Reading a nanobody interface with holo-[acyl-carrier-protein] synthase

The target is holo-[acyl-carrier-protein] synthase from Bacilli, the enzyme that attaches a phosphopantetheine arm to acyl carrier protein. The site spans helices and loops, mixing charged, polar and hydrophobic residues.

Target sequence: MKYMINGLGTDIIEIERIQSVNKDDRLARRILSDEELAKYMSIKNTERKLEYLAGRFAGKEAYAKALGTGIGALNFKHIEILNDDDGKPYIVNTNSLISISHSKQYATATVIIMSDN

Starting nanobody binder: QLQLVESGGGLVQPGGSLRLSCAASGFTIDDLQMAWVRQPHGKGLEYIATILVLLGNTWYSDSVKGRFTISRDNAKNTLYLQMNSLKPEDTAMYYCARLSPYSSSPSIDYKGQGTQVTVSS

Backbone model:
């Protein structure tokens, strides 16, 4: 069986930019799924909360870019990024790969969309 | 009463420019994802540009990328679409729309009445 790459997307975002628009968690409440928001709210350390949010935003943007043209109707809450038992991120109900990294100042994500044929 | 009122449409020659406006009333756009969609005569709706208003991030369909720019003025509660290098294929009714925040149903939850854009010699 040979897998084909149908899309590739990457995004980078400044964590400070995320912080500046997330007063009272309003960005998180707008873009995170219910399960993602529950995880976000469970994080006690403020810096790690912002890293989580920034990483999820970058991941959702990267997924949208990898689709190419389908982003206009997509709701960020519908792009659900969870972690498996090994802590690896994945996008629910998609045939994709995702990687998320961050430093003190930035979060970045890369998404590859695959097909079976 | 919730309202989205589009304006700025009209007749323009190929290669020309138009700026559409969408005034929102009855709600604020600050925390929302907003869109411009268009409907050519006899065809379905096409999503052409979206904006996550709070962060300012934008997305464009390939058909308009590089030519159209979505923007907003939160103080005026208004969404804009700057359309440059217009083509006859851009002829359509243009609507501004509020996108649903619900995780289970990505859809337009409110749409204006539209403004006609006609690109013709």
């Amino acid at each position: 069986m040979k897998y084909m790459i149908n899309g590739l997307g990457t995004d980078i975002i400044e964590i400070e930019r995320i912080q500046s628009v997330n007063k009272d968690d309003r960005l998180a409440r707008r873009i995170l799924s219910d399960e993602e928001l529950a995880k976000y709210m469970s994080i006690k350390n403020t810096e790690r909360k912002l890293e989580y949010l920034a990483g999820r935003f970058a991941g959702k943007e990267a997924y949208a870019k990898a689709l190419g043209t389908g982003i206009g109707a997509l709701n960020f809450k519908h792009i659900e990024i969870l972690n498996d038992d090994d802590g690896k991120p994945y996008i629910v109900n998609t045939n994709s790969l995702i990687s998320i990294s961050h430093s003190k100042q930035y979060a970045t994500a890369t998404v590859i969309i695959m097909s079976d044929n | 009463q919730l309202q989205l009122v589009e304006s700025g449409g009209g007749l323009v020659q190929p290669g020309g420019s138009l700026r559409l406006s969408c005034a929102a009333s009855g709600f604020t756009i600050d925390d929302l994802q907003m869109a411009w969609v268009r409907q050519p005569h006899g065809k379905g709706l096409e999503y052409i540009a979206t904006i996550l208003v709070l962060l300012g991030n934008t997305w464009y369909s390939d058909s308009v990328k590089g030519r159209f720019t979505i923007s907003r003025d939160n103080a005026k509660n208004t969404l804009y679409l700057q359309m440059n290098s217009l083509k006859p294929e851009d002829t359509a009714m243009y609507y501004c729309a509020r996108l649903s925040p619900y995780s289970s149903s990505p859809s337009i939850d409110y749409k204006g009445q539209g403004t006609q854009v006609t690109v013709s010699s």

Numbering is sequential along each chain and follows no antibody scheme. All structures and binding outcomes here come from computation, with nothing measured. Each trial makes one swap in the parent sequence, meaning the best design so far.

The binder's Ser107 has no lasting contact with the target. Would you estimate that S107V strengthens, weakens or preserves binding? It strengthens it, by this estimate. The backbone of Val107 hydrogen-bonds to target Asn75, and binder Asp31 gains a salt bridge to target Arg30. Valine branches close to the backbone and may hold it in a useful shape. S107V joins the parent sequence.

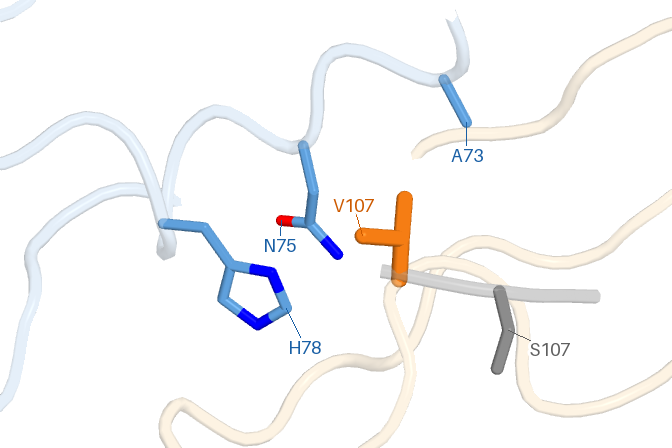
S107V near target Ala73, Asn75 and His78, with the old side chain gray, the new one orange and target residues blue. Dashes in these pictures mark polar contacts in a single prediction; the discussion ignores those that don't recur across predictions.

Binder Ser100 makes a backbone hydrogen bond to target Asn75. Any binding penalty from S100L? Yes, a large one is predicted. The variant has no reliable placement on the target, so its contacts cannot be read, though leucine may be too bulky here.

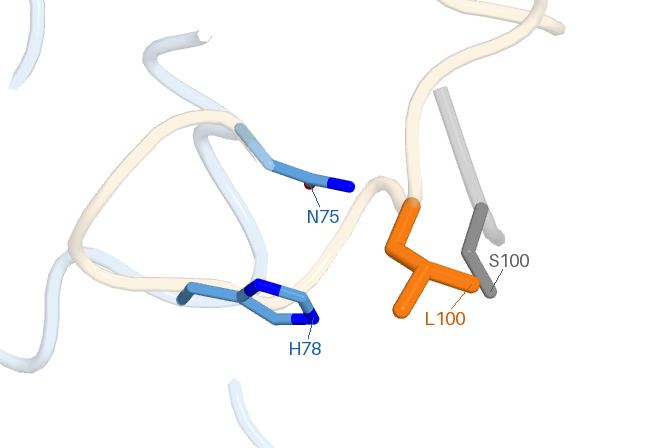
S100L laid onto the parent's pose, beside target Asn75 and His78.

Binder Pro101 rests against target Arg30. Is P101W worth pursuing? Not in this parent sequence, where it is predicted to bind far worse. No dependable pose emerges. Perhaps this version of the loop cannot adjust to trading a rigid proline for a large ring.

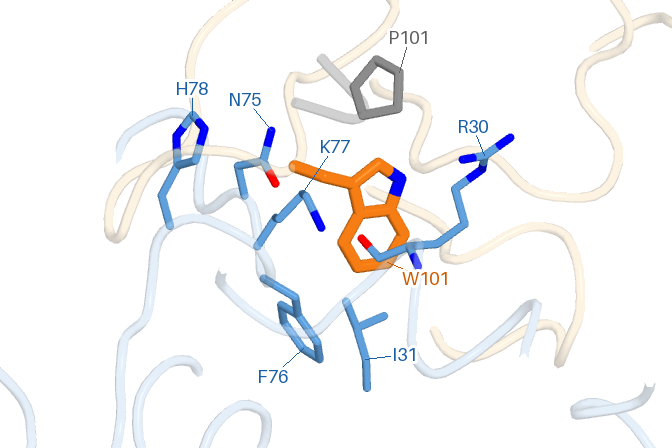
P101W laid onto the parent's pose, with target Arg30, Ile31 and Asn75 through His78.

Binder Ser103 hydrogen-bonds to target Asp34 and, through its own backbone, to target His78. Does S103Y strengthen, weaken or preserve binding? It weakens it greatly, by this estimate. Tyr103 makes backbone bonds to target Asn75 and His78 but none to Asp34, and the binder shifts, parting its Leu52 from target Ile31. Tyrosine probably cannot place its hydroxyl where serine does.

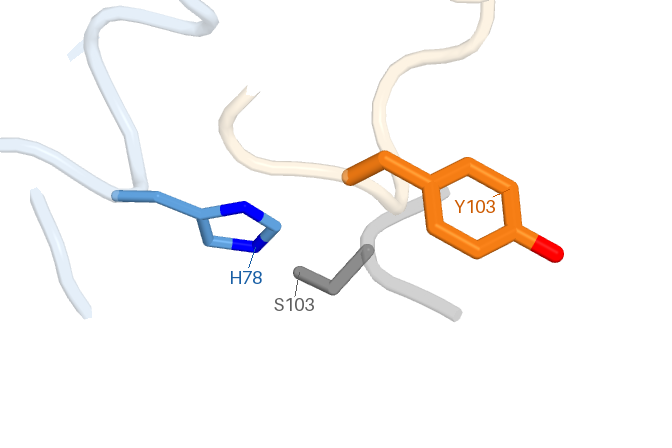
S103Y beside target His78, with the old binder laid onto the new pose.

Binder Leu99 lies against target Asn75. Does L99I carry a binding penalty? None is predicted, and no bonus either. Isoleucine keeps that contact, as its similar size and chemistry might suggest. Some hydrogen bonds disappear without evident cost, including the one from binder Val107 to target Asn75. The parent sequence keeps leucine.

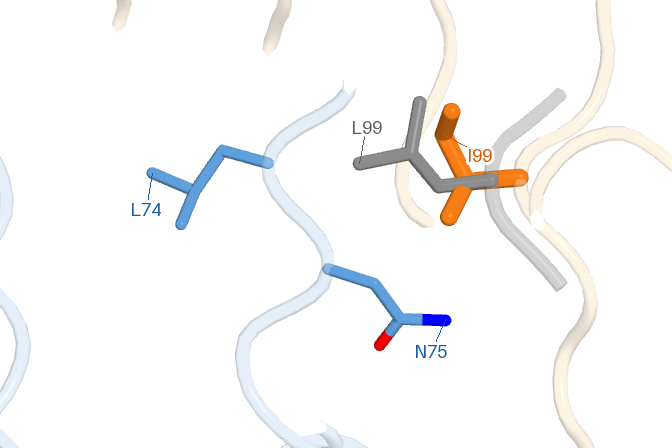
L99I beside target Leu74 and Asn75.

Binder Leu32 leans on target Arg30. Is the L32V variant worth pursuing for binding? No, it is expected to bind far worse. Its position on the target becomes uncertain. Valine may be too short to reach the arginine, but there are no contacts to confirm this.

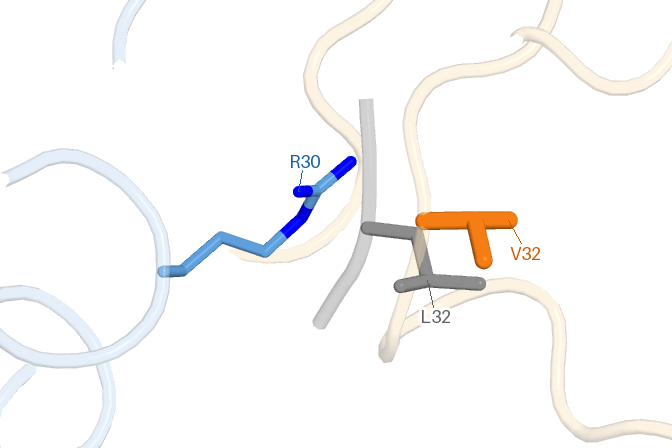
L32V beside target Arg30.

Return to binder Ser100 and its backbone bond to target Asn75. What is your estimate for S100D: stronger, weaker or unchanged binding? Much weaker, as computed. Asp100 only grazes Asn75, the pose moves, and binder Asp31 loses its salt bridge to target Arg30. A charged group may be hard to accommodate in serine's place.

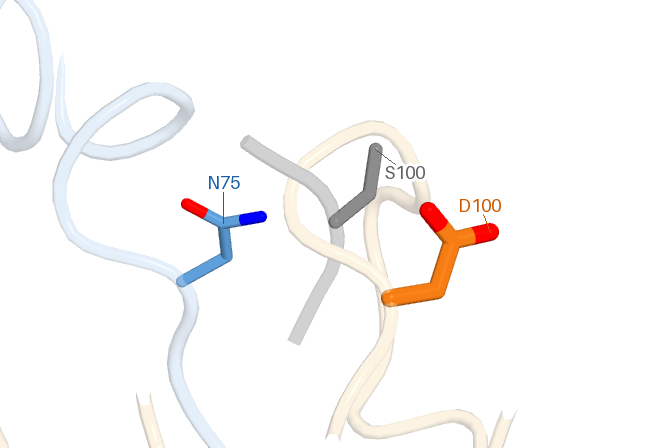
S100D beside target Asn75.

Binder Leu99 still touches target Asn75. Any binding penalty from L99F? None; the prediction is a bonus. Phe99 reaches target Ala73 as well as Asn75, and binder Trp59 gains contacts with target Thr69 and Gly70. The broad ring plausibly seats this target loop better, outweighing losses such as the salt bridge from binder Asp31 to target Arg30. L99F is carried forward.

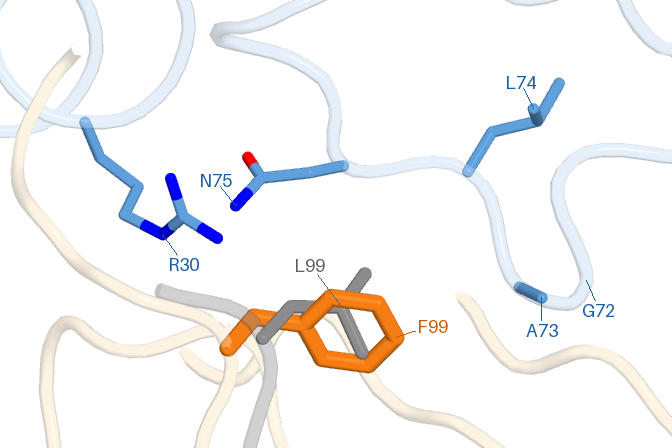
L99F with target Arg30 and Gly72 through Asn75.

With Phe99 in place, binder Pro101 just brushes target Arg30 and Lys77. Is P101W worth pursuing in this setting? Not for binding, which is predicted to stay about the same, so proline remains. Trp101 lies against target Arg29 and Arg30, while binder Asp31 loses its salt bridge to target Arg26, perhaps an even trade. The same swap is very costly alongside Leu99, so its effect depends on its neighbors.

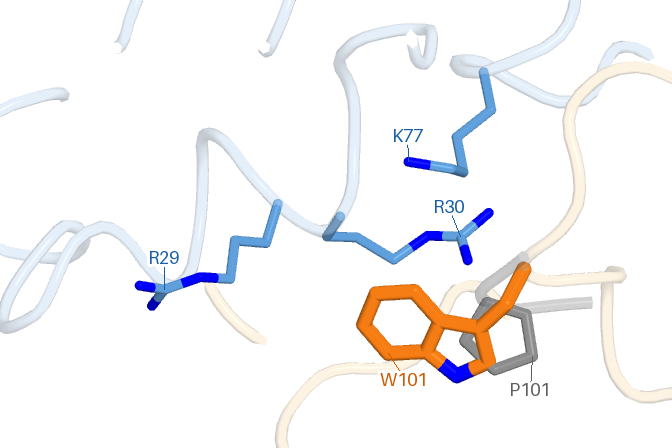
P101W with target Arg29, Arg30 and Lys77.

Binder Leu54 nestles among target Val21, Arg26 and Leu27. Would you expect L54F to strengthen, weaken or preserve binding? It weakens it sharply, by this estimate. The model offers no trustworthy pose, and one possibility is that the rigid ring does not fit between these helical residues.

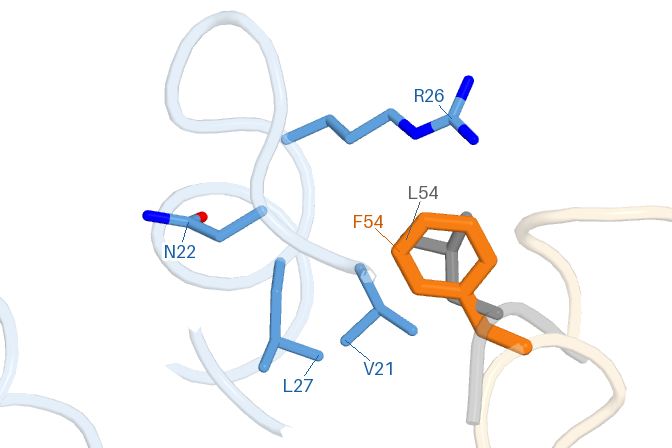
L54F with target Val21, Asn22, Arg26 and Leu27.

Binder Leu52 meets the target's hydrophobic Ile31, Phe57 and Phe76. Is there a binding cost to L52G? Yes, a heavy one in the model. Glycine holds no stable contact with the target, and the binder shifts. Removing the side chain probably leaves this oily patch unfilled.

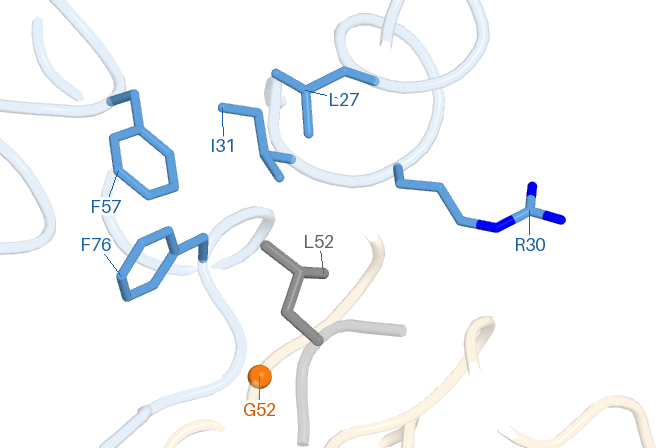
L52G with target Leu27, Arg30, Ile31, Phe57 and Phe76.

Binder Leu32 now makes only glancing contact with target Arg30. Does L32E deserve pursuing? Yes, it is predicted to bind better. Glu32 forms a salt bridge with that arginine, although binder Asp30 loses one with target Arg26. Glutamate seems to offer both the reach and the opposite charge that Arg30 favors. L32E enters the parent sequence.

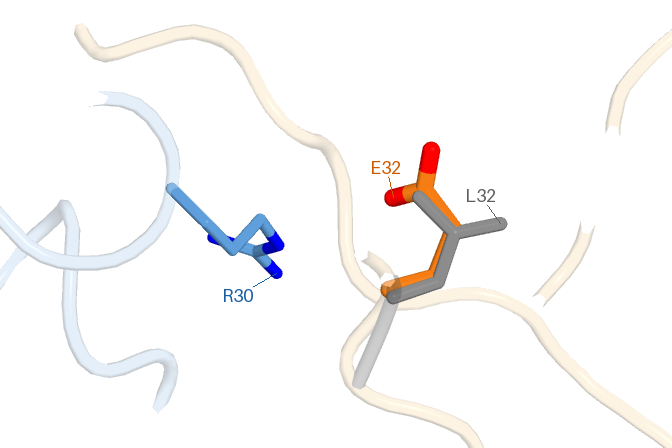
L32E beside target Arg30.

Binder Trp59 hydrogen-bonds to the backbone of target Thr69 and covers target Gly70, Ile71 and Gly72. Does W59Y leave binding stronger, weaker or the same? Far weaker, by this estimate. Tyr59 instead hydrogen-bonds to target Glu61 and touches target Phe76. These contacts apparently cannot replace a wide indole ring lying along a glycine-rich loop.

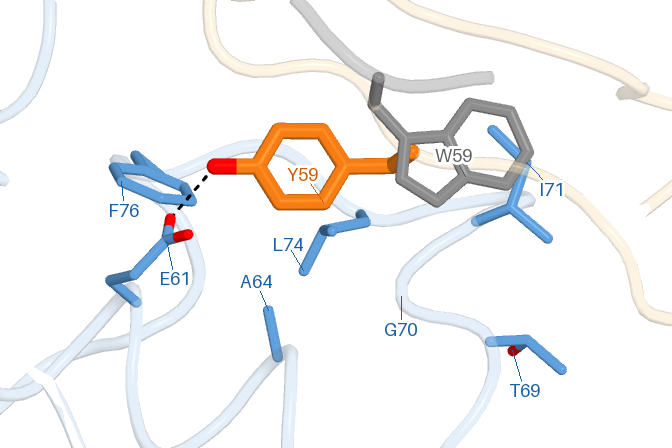
W59Y with target Glu61, Thr69, Gly70, Ile71 and Phe76.

Binder Tyr102 bonds through its backbone to target His78. Any binding penalty from Y102S? None is computed, nor any bonus. Serine makes the same hydrogen bond, suggesting that the ring adds little to the interface. The parent sequence stays as it is.

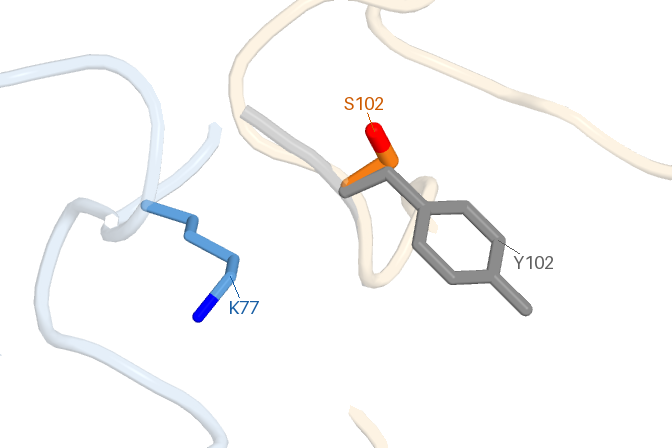
Y102S beside target Lys77.

Binder Val107 has a backbone hydrogen bond to target Asn75. Is V107T worth taking further? Not for binding, which is essentially unchanged in the prediction. Threonine keeps the bond and shares valine's branched shape, so shape may matter more here than polarity. Valine stays.

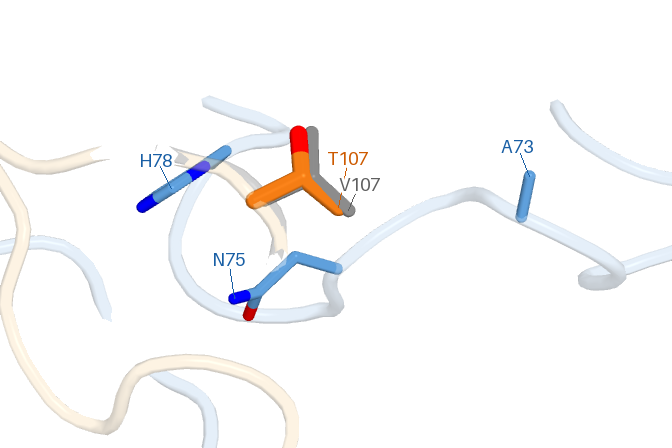
V107T with target Ala73, Asn75 and His78.

The backbone of binder Ser100 now bonds to both Arg30 and Asn75 of the target. Would S100D strengthen, weaken or preserve binding in this parent sequence? It weakens it, by this estimate. Asp100 keeps only the Asn75 bond, and binder Glu32 loses its salt bridge to target Arg30. The added carboxylate may disturb how that arginine sits.

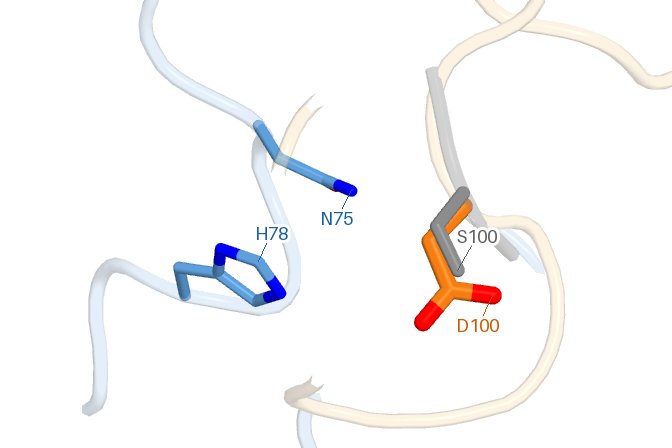
S100D with target Asn75 and His78.

Binder Pro101 lightly touches target Arg30 and Lys77. Does P101D cost any binding? Yes, a penalty is predicted. Asp101 only skims target Arg29, Arg30 and Lys77, and the salt bridge from binder Glu32 is lost. Even among positive residues, an extra acid can apparently upset an existing pair without forming its own.

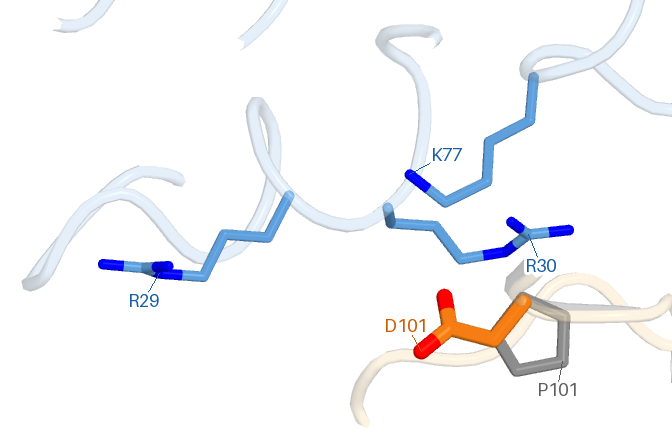
P101D with target Arg29, Arg30 and Lys77.

Binder Leu55 makes a backbone bond to target Arg17 and sits among target Arg17, Ile18, Val21, Leu27 and Phe57. Is L55Y worth pursuing? No, its modelled binding is worse. Tyr55 keeps the backbone bond but loses Val21 and Leu27, and binder Asn57 no longer hydrogen-bonds to Arg17. A flat ring with a polar tip probably fits this hydrophobic hollow less well.

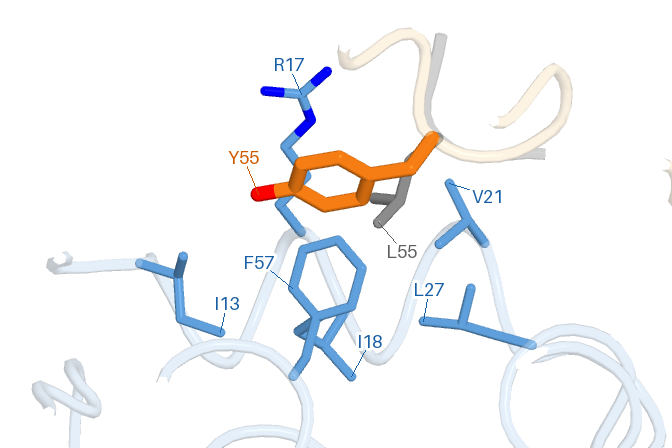
L55Y with target Arg17, Ile18, Val21, Leu27 and Phe57.

Consider binder Leu52 again, against target Ile31, Phe57 and Phe76. What is your best estimate of the effect of L52F on binding? It is computed to be far weaker. Phe52 keeps those neighbors and adds target Leu27 and Arg30, but binder Glu32 loses its salt bridge, and binder Gln33 loses its bonds to the backbone of target Leu74 and Phe76. The larger ring seems to gain contact by displacing nearby polar interactions.

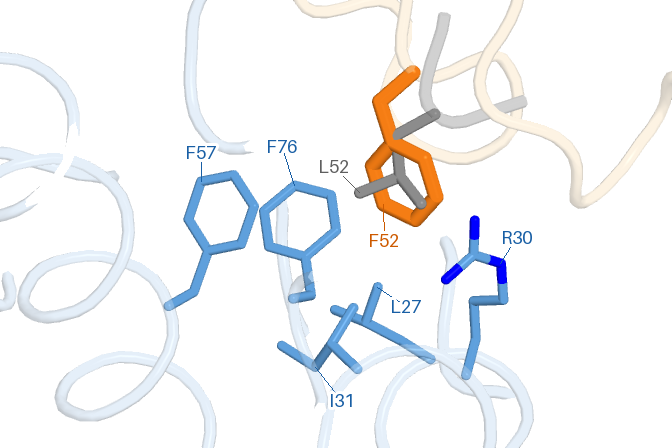
L52F with target Leu27, Arg30, Ile31, Phe57 and Phe76.

The best design overall carries S107V, L99F and L32E, and is predicted to bind far better than the start, with a confidently modelled interface.

Final sequence: QLQLVESGGGLVQPGGSLRLSCAASGFTIDDEQMAWVRQPHGKGLEYIATILVLLGNTWYSDSVKGRFTISRDNAKNTLYLQMNSLKPEDTAMYYCARFSPYSSSPVIDYKGQGTQVTVSS

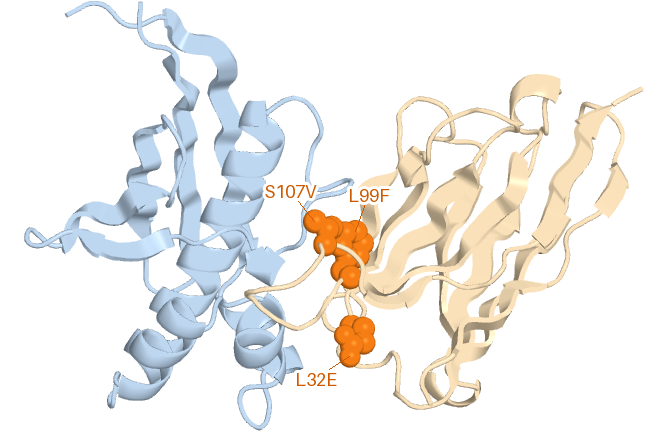
The whole final complex, with the target pale blue, the binder pale orange and the side chains changed by L32E, L99F and S107V as orange spheres.

Against this target, the predictions favor medium-sized hydrophobic side chains facing the helices: leucine at binder positions 52, 54 and 55. Aromatic swaps fare worse at all three, as does removing the side chain at 52. Along the target loop from Thr69 to Asn75, they favor broad rings, namely the binder's Trp59 and Phe99.

They also favor glutamate at binder position 32 to pair with target Arg30, small serines at 100 and 103, and valine or threonine at 107, whose backbone meets target Asn75. Binder position 102 accepts tyrosine or serine, while proline is the safest choice tried at 101. They argue against valine at 32, tyrosine at 59, bulk at 100 or 103, and extra acids at 100 or 101 that cost the salt bridge to target Arg30.